The target is DUF724 domain-containing protein 4-like from Camelina sativa, possibly a single domain of it.

Target sequence: MTLILYTIKAILIVDVPPPGSGEDIVLPFTKTLDYWKEYELSEFYNRIPQRPHFRPLFYSLGIFREWVALSLTMTFIELTKIVDDIGEDTPRSKLDGYKEASEMLEEHGFDVKAPLSRIKELLSVVKNGLKNIIEEQKGVEKDV

Starting nanobody (VHH), numbered sequentially along the chain: EVQLVESGGGLVQAGGSLRLSCVASGIDIRFHFLAWYRQPPGNERDWVATIASKLIKYADSVKGRFTVSRDNAKNTLYLQMNSLEPEDTATYYCWDFLRQIWGQGTLVTVSS

This is the structural model for those sequences.
């Protein structure tokens, strides 16, 4: 009786996913590491609902697929935190690294539109500043 | 352009120690999944150690003797090898799982 009740209760708890979430994504790994709970419950992870597919991992990595996927998930959380605090004084080399990381996350199905847009905006400010300096140099040369 | 460049290999006696470096460019290693592999003479490449964020794992044959670490400010991955044995003789390679690229390798020779 008690074992049957536990089995029924476990089945009822593990119920059908909510409608409208779309198709089940076939992941290239099984989630076995306890870190998934911590990362997927993070408020930074849940700002915009995430359903990463990790499809690039199908073609290599073998036994490390879950570890790579978990690392990408941590990178998404860290990048979200970083972008909250970046401004026009952020070094270009750091912005380039943030952009590269964002594009890699996008390839794996993370929604990074907001952070990537902010990073590109800041990179544009740096380019415009350099362009203005170059135009000033050309102007001085002409006056001579 | 993404590059991984290993260094620190050389000749060492059994029981000795070496520290290998892998300097990365074109990526920020903080956001990448990196590993050390080694290729003994005439054999295939074998996995040695992996580091990704908080996750560190070692092959059983090197556990307790080798330590992987990184310095994010120098964009460098390290492999500290202690209590070296002749069986550790190999070319050691740095690998980035996300970019799927190798370094050129650095040769470690452990004499008896």
């Amino acid at each position: 009786m008690t074992l049957i009740l536990y089995t029924i209760k476990a089945i009822l708890i593990v119920d059908v996913p909510p409608p409208g979430s779309g198709e089940d994504i076939v992941l290239p790994f099984t989630k076995t590491l306890d870190y998934w709970k911590e990362y997927e419950l993070s408020e930074f992870y849940n700002r915009i609902p995430q359903r990463p597919h990790f499809r690039p991992l199908f073609y290599s990595l073998g036994i490390f697929r879950e570890w790579v996927a978990l690392s990408l998930t941590m990178t998404f959380i860290e990048l979200t935190k970083i972008v909250d605090d970046i401004g026009e004084d952020t070094p270009r080399s750091k912005l380039d690294g943030y952009k590269e990381a964002s594009e890699m996350l996008e390839e794996h199905g993370f929604d990074v539109k907001a952070p990537l847009s902010r990073i590109k905006e800041l990179l544009s400010v740096v380019k415009n500043g350099l362009k203005n300096i170059i135009e000033e140099q050309k102007g001085v040369e002409k006056d001579v | 352009e993404v590059q991984l460049v290993e260094s620190g290999g050389g000749l060492v006696q059994a029981g000795g120690s070496l520290r290998l470096s892998c300097v990365a460019s074109g990526i920020d290693i903080r956001f990448h999944f990196l590993a050390w592999y080694r290729q003994p003479p005439g054999n295939e490449r074998d996995w040695v150690a992996t580091i990704a964020s908080k996750l560190i794992k070692y092959a059983d044959s090197v556990k307790g003797r080798f330590t992987v670490s990184r310095d994010n400010a120098k964009n460098t991955l390290y492999l500290q090898m202690n209590s070296l044995e002749p069986e550790d003789t190999a070319t050691y390679y740095c690998w980035d799982f996300l970019r799927q690229i190798w370094g050129q390798g650095t040769l470690v020779t452990v004499s008896s």

All structures and effects on binding described here are computed, and none has been tested by experiment.

The first step is R99->V, in the binder's CDR3, and predicted affinity drops sharply from the starting design, the initial reference. R99 forms a salt bridge with E100 on a target helix, which a short, uncharged valine cannot do. The variant has no reliable modeled pose, so the missing charge pair is a likely cause but remains an inference.

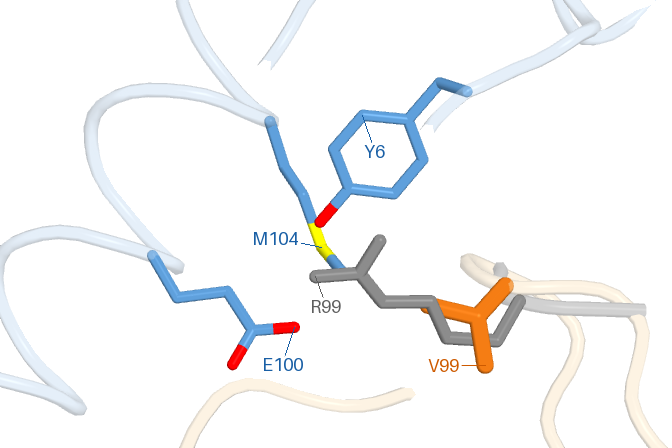
R99->V near target Y6, E100 and M104, with the old side chain in gray, the new one in orange and target residues in blue. Throughout, dashed lines are the polar contacts of just the one model drawn; some don't hold up in repeat predictions, and the text doesn't count them.

With F97->R in place, also in CDR3, predicted binding falls far below the reference. F97 rests against target L61, F64 and V68, a nonpolar patch where a loop meets a helix. The model cannot place the variant with confidence, plausibly because that patch offers nothing to offset a buried charge. The starting design remains the reference.

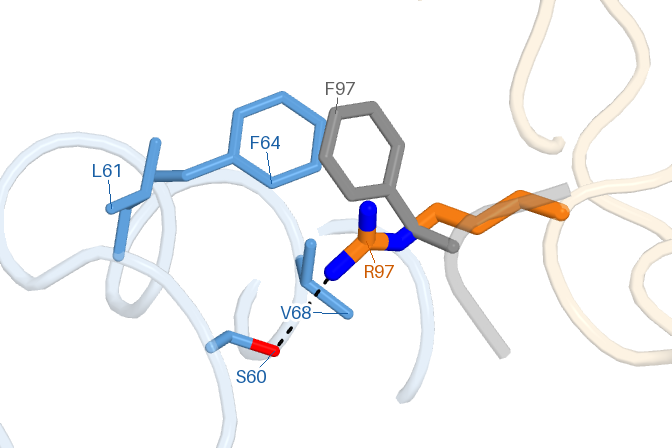
F97->R with target S60, L61, F64 and V68.

Adding F97->Y and L98->F to CDR3 should make binding much tighter. Y97 keeps the contact with target V68 and trades L61 and F64 for S60, which it both touches and hydrogen bonds to. F98 holds on to target L72 and M104, as the leucine does, and its larger ring also reaches V68. Over in CDR1, binder R30 gains a salt bridge with target E78. The step does not show how the two changes share the gain. Both carry forward in the new reference.

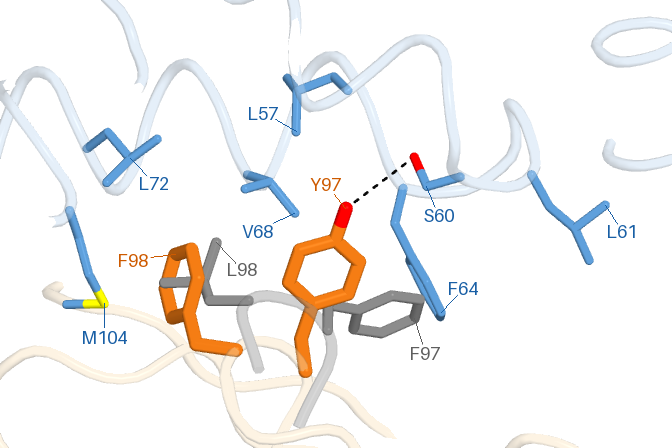
F97->Y and L98->F with target L57, S60, L61, F64, V68, L72 and M104.

In simulations of the complex, the variant with F33->I in CDR1 and Y97->I binds far less favorably than the reference. Binder F33 lies against target W67 and V68, whereas I33 touches V68 and S71. I97 retains only V68 and has no hydroxyl for S60. Binder T50 and A52 pick up W67, but R30 loses its salt bridge and F98 comes away from V68. Branched aliphatic side chains may fill this surface less well than rings, though either change could be responsible. Neither is kept.

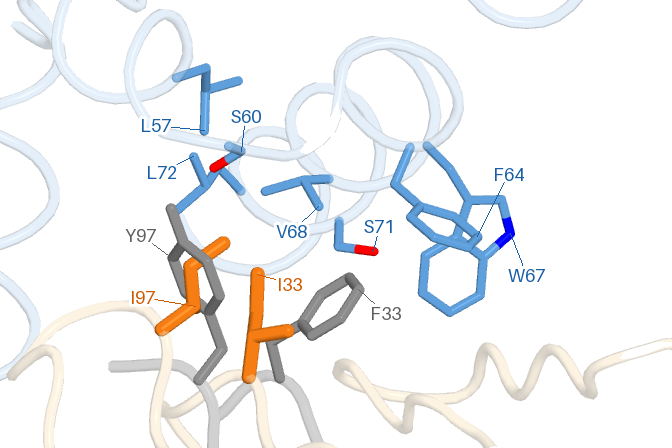
F33->I and Y97->I with target S60, F64, W67, V68 and S71.

Per the model, F31->N in CDR1 together with A52->T in CDR2 probably does severe harm to recognition of the target. Binder F31 sits among target T75, I82, Y98 and A101, a largely hydrophobic site that seems ill suited to a small amide. Binder A52 only grazes target S71. No trustworthy pose emerges, so the loss of the ring cannot be separated from possible crowding by the threonine. The reference stands.

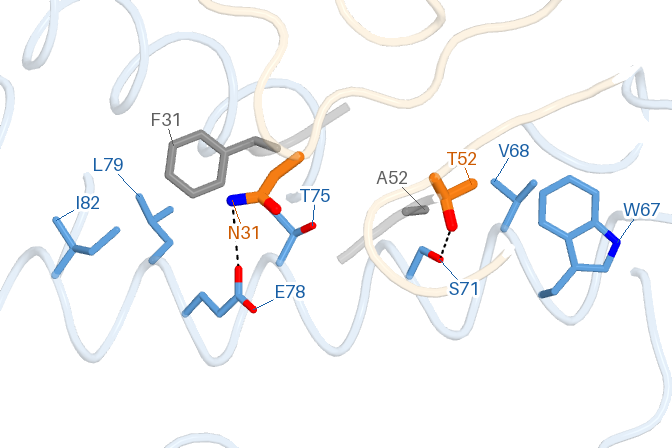
F31->N and A52->T with target S71, T75, E78, L79 and I82.

Predicted affinity for the F31->R, Y97->L variant goes down steeply. Arginine brings a charge to the position that faces target I82, Y98 and A101, while leucine gives up the ring and hydroxyl that meet target V68 and S60. Either could be costly, but the binding mode is again too uncertain to read new contacts from. Both changes are dropped.

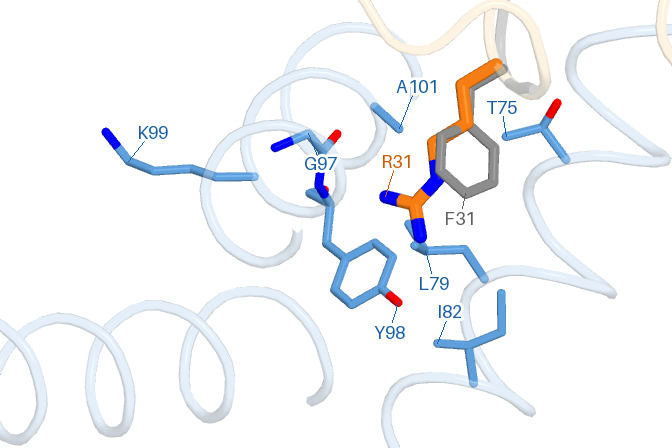
F31->R laid onto the earlier design's pose, with target T75, L79, I82, Y98 and A101.

With K57->N in CDR2, predicted binding rises. Lysine and asparagine both lie against target W67, so the direct contact explains little. The differences appear elsewhere, as binder F31 adds target G97 and binder T50 meets target F64. A shorter, neutral side chain may let the nanobody settle more closely. This variant becomes the reference.

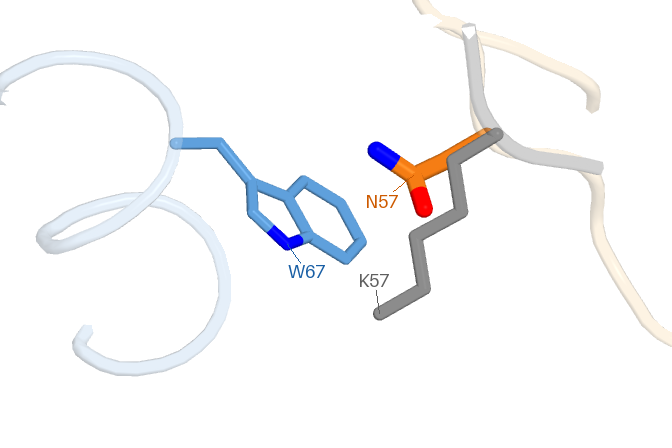
K57->N beside target W67.

Introducing I27->S into CDR1 should make binding much weaker. I27 only brushes target E100, while the serine hydrogen bonds to it and touches target D96. Binder Y97 and F98 also gain target H108 and A101, respectively. However, binder F31 loses target G97, F33 loses F64, and framework W47 loses W67. The isoleucine may help shape CDR1, with the new polar contacts a poor trade for the packing lost. I27 stays.

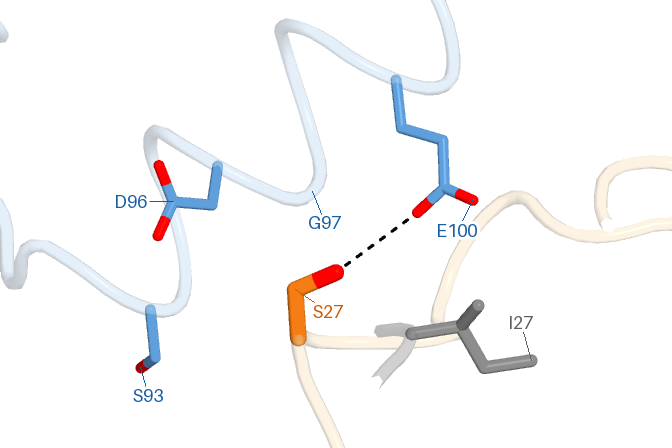
I27->S with target S93, D96, G97 and E100, the old binder laid onto the new pose.

The modeled complex with L55->E in CDR2 is less favorable than the reference. Binder L55 nestles among target Y35, L70, S71 and M74, and the glutamate leaves them all, touching only target L33. Binder A52 gains target W67, but K54 loses M74 and F31 loses G97. The mostly nonpolar recess presumably suits leucine better than a carboxylate, which is costly to take out of water. The change is not retained.

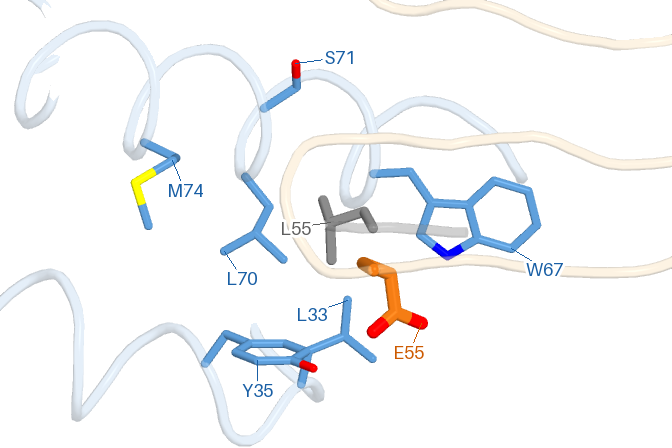
L55->E with target L33, Y35, L70, S71 and M74.

According to the model, R30->Y in CDR1 probably impairs recognition. R30 lies along target E78 and pairs with its charge, whereas the neutral tyrosine hardly reaches it. Binder F31 also loses target G97, and W95 loses F64. This acidic spot appears to favor a long, positive side chain, and the reference keeps R30.

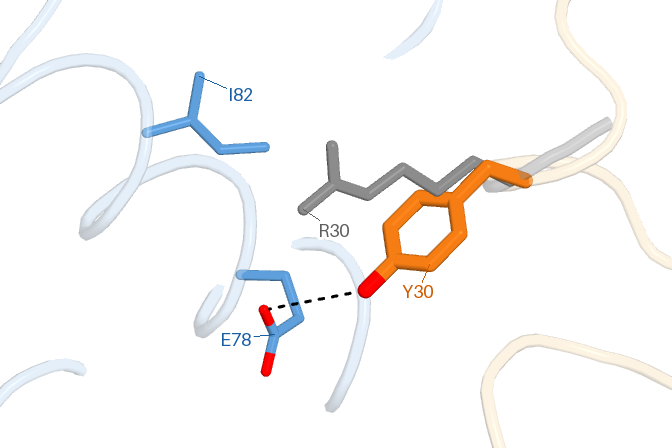
R30->Y with target E78 and I82.

Predicted affinity goes down by a wide margin for the variant carrying N57->I and R99->K. I57 still touches target W67, and K99 still forms the salt bridge with target E100. Only the contact between binder T50 and target F64 disappears, which hardly accounts for so large a loss. Arginine's broader charged group or asparagine's polarity might matter, but the step cannot tell them apart. Neither change goes forward.

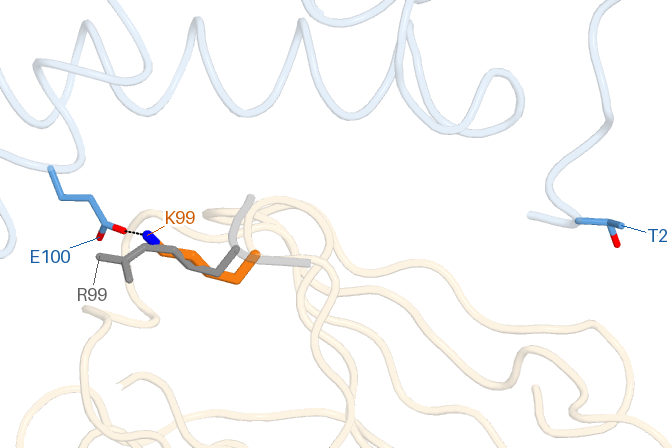
R99->K with target T2 and E100.

With F98->V in place, predicted binding falls a long way. Valine still touches target L72 and M104 but no longer reaches V68, and the whole pose shifts. Binder Y97 gains target F64, while F31 loses G97, W47 loses W67 and W95 loses F64. Binder R30 also ends up near the like charge of target K94. Since this is a single change, it suggests that bulk at position 98 helps hold the nanobody in register. F98 is retained.

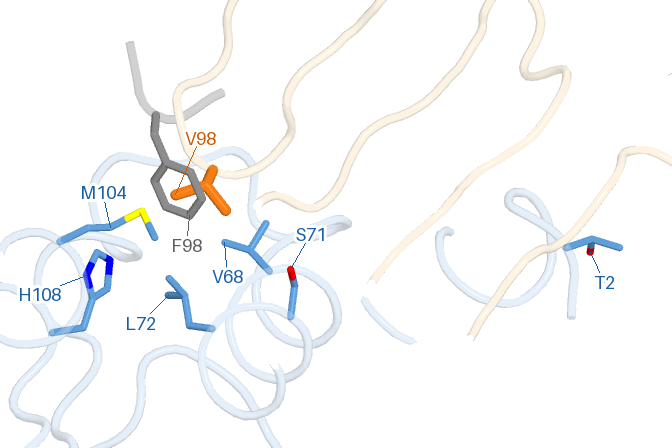
F98->V with target V68, S71, L72, M104 and H108.

Making T50->S and K54->Y in CDR2 should weaken binding greatly. In the reference, T50 touches target F64, and K54 forms a salt bridge with target E38, hydrogen bonds to Y39 and lies against Y39 and M74. Neither replacement keeps a stable contact with the target, and binder F31 and W47 lose G97 and W67. Serine lacks threonine's methyl group and tyrosine lacks lysine's charge, so each may contribute. The reference is unchanged.

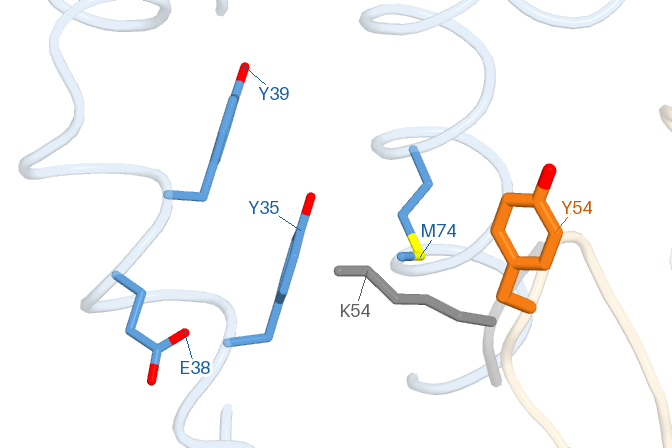
K54->Y with target Y35, E38, Y39 and M74.

In simulation, the variant with F33->I and Y97->W binds much less favorably than the reference. Binder F33 spans target F64, W67 and V68, of which isoleucine keeps only V68. W97 still touches target L57 and V68 but loses S60 and its hydrogen bond. Among other rearrangements, binder W47 leaves target W67, T50 moves from F64 to W67, and R30 approaches the positive target K94. Both variants containing I33 fare badly, but each also replaces Y97, so the cause is unresolved. Both changes are set aside.

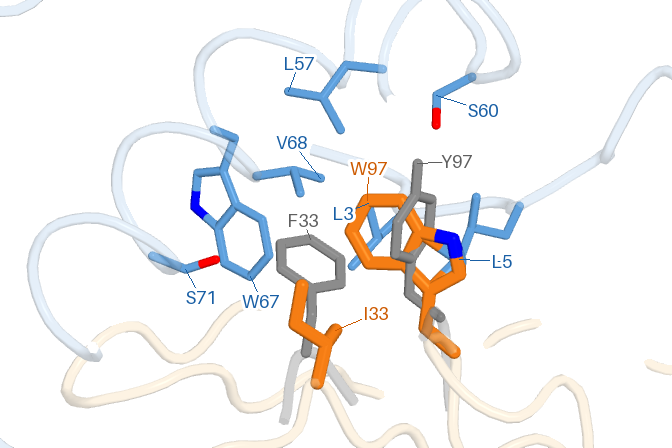
F33->I and Y97->W with target L57, S60, W67, V68 and S71.

Per the model, S53->Q in CDR2 probably enhances recognition of the target. Serine touches only target M74. Glutamine keeps that contact, adds S71, and hydrogen bonds to T75 and E78 along the same helix. Its extra length likely brings the amide to polar partners that serine cannot reach. Q53 joins the reference.

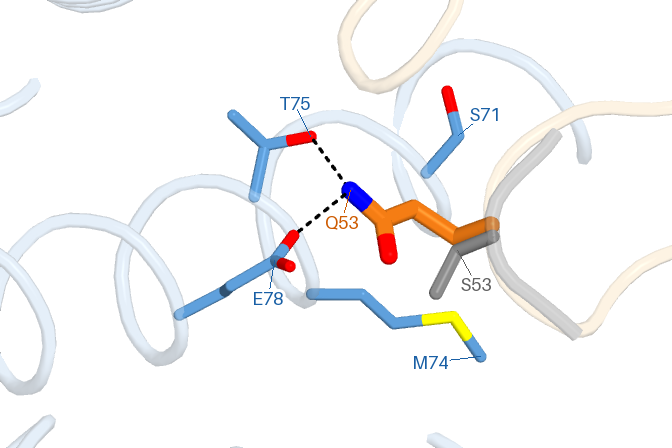
S53->Q with target S71, M74, T75 and E78.

Predicted affinity for the F33->M, F98->L variant goes down markedly. M33 keeps target W67 and V68 and adds S71, but loses F64. L98 keeps target L72 and M104 but loses V68. Binder Y97 gains target F64 and K54 forms a salt bridge with E38, yet W47 leaves both F64 and W67, and T50 leaves F64. Removing the two rings seems to loosen the aromatic center of the interface, though their separate costs are unknown. The reference stays as it is.

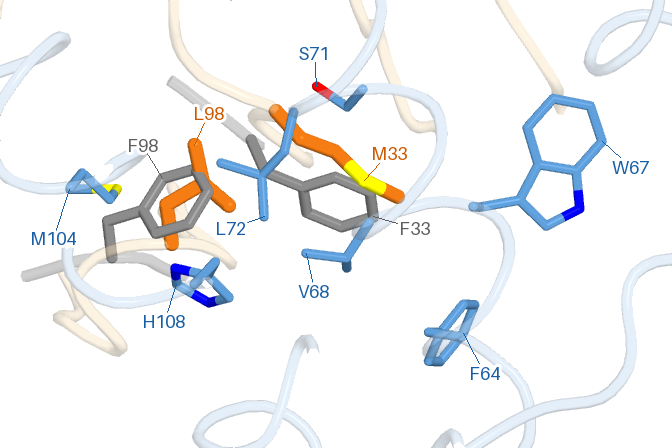
F33->M and F98->L with target F64, W67, V68, L72 and M104.

The best design overall combines S53->Q, K57->N, F97->Y and L98->F. It is predicted to bind far better than the starting nanobody, with a confidently modeled interface.

Final sequence: EVQLVESGGGLVQAGGSLRLSCVASGIDIRFHFLAWYRQPPGNERDWVATIAQKLINYADSVKGRFTVSRDNAKNTLYLQMNSLEPEDTATYYCWDYFRQIWGQGTLVTVSS

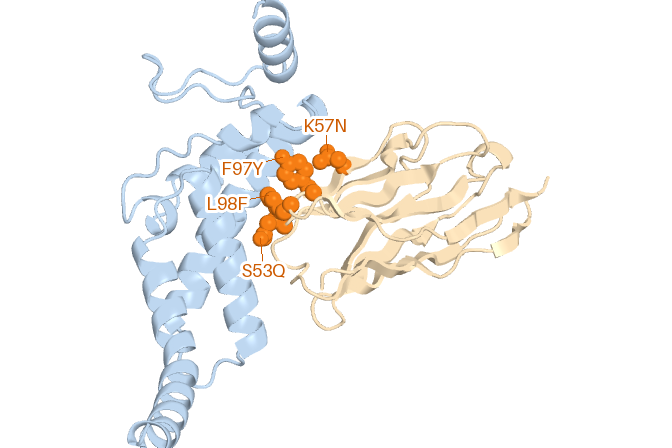
The whole final complex, with the target in pale blue, the binder in pale orange and side chains that differ from the start as orange spheres.

The predictions favor a binder that covers the target's helical face around F64, W67 and V68 with aromatic side chains. Binder F33 spans that patch, with Y37, W47, T50 and W95 gathered around target F64. Phenylalanine at 98 links target V68 to L72 and M104, and tyrosine at 97 meets L57, S60 and V68, although its hydrogen bond to S60 is not seen in the final model. On either side, binder F31 fills the site by target I82, Y98 and A101, and L55 the one by Y35, L70 and M74. The preferences at 31, 33 and 97 rest largely on paired changes and are less certain.

Around this core, the models favor arginine at 30 and 99 for target E78 and E100, with binder H32 also hydrogen bonding to E100. They prefer glutamine at 53 to reach target T75 and E78, and asparagine over lysine at 57. Binder I27 is worth keeping despite its slight contact, as is K54, whose salt bridge to target E38 comes and goes. The predictions argue against putting charges on the nonpolar patches, shrinking the aromatic side chains, removing the arginines' charges, or accepting a new hydrogen bond at the expense of central packing.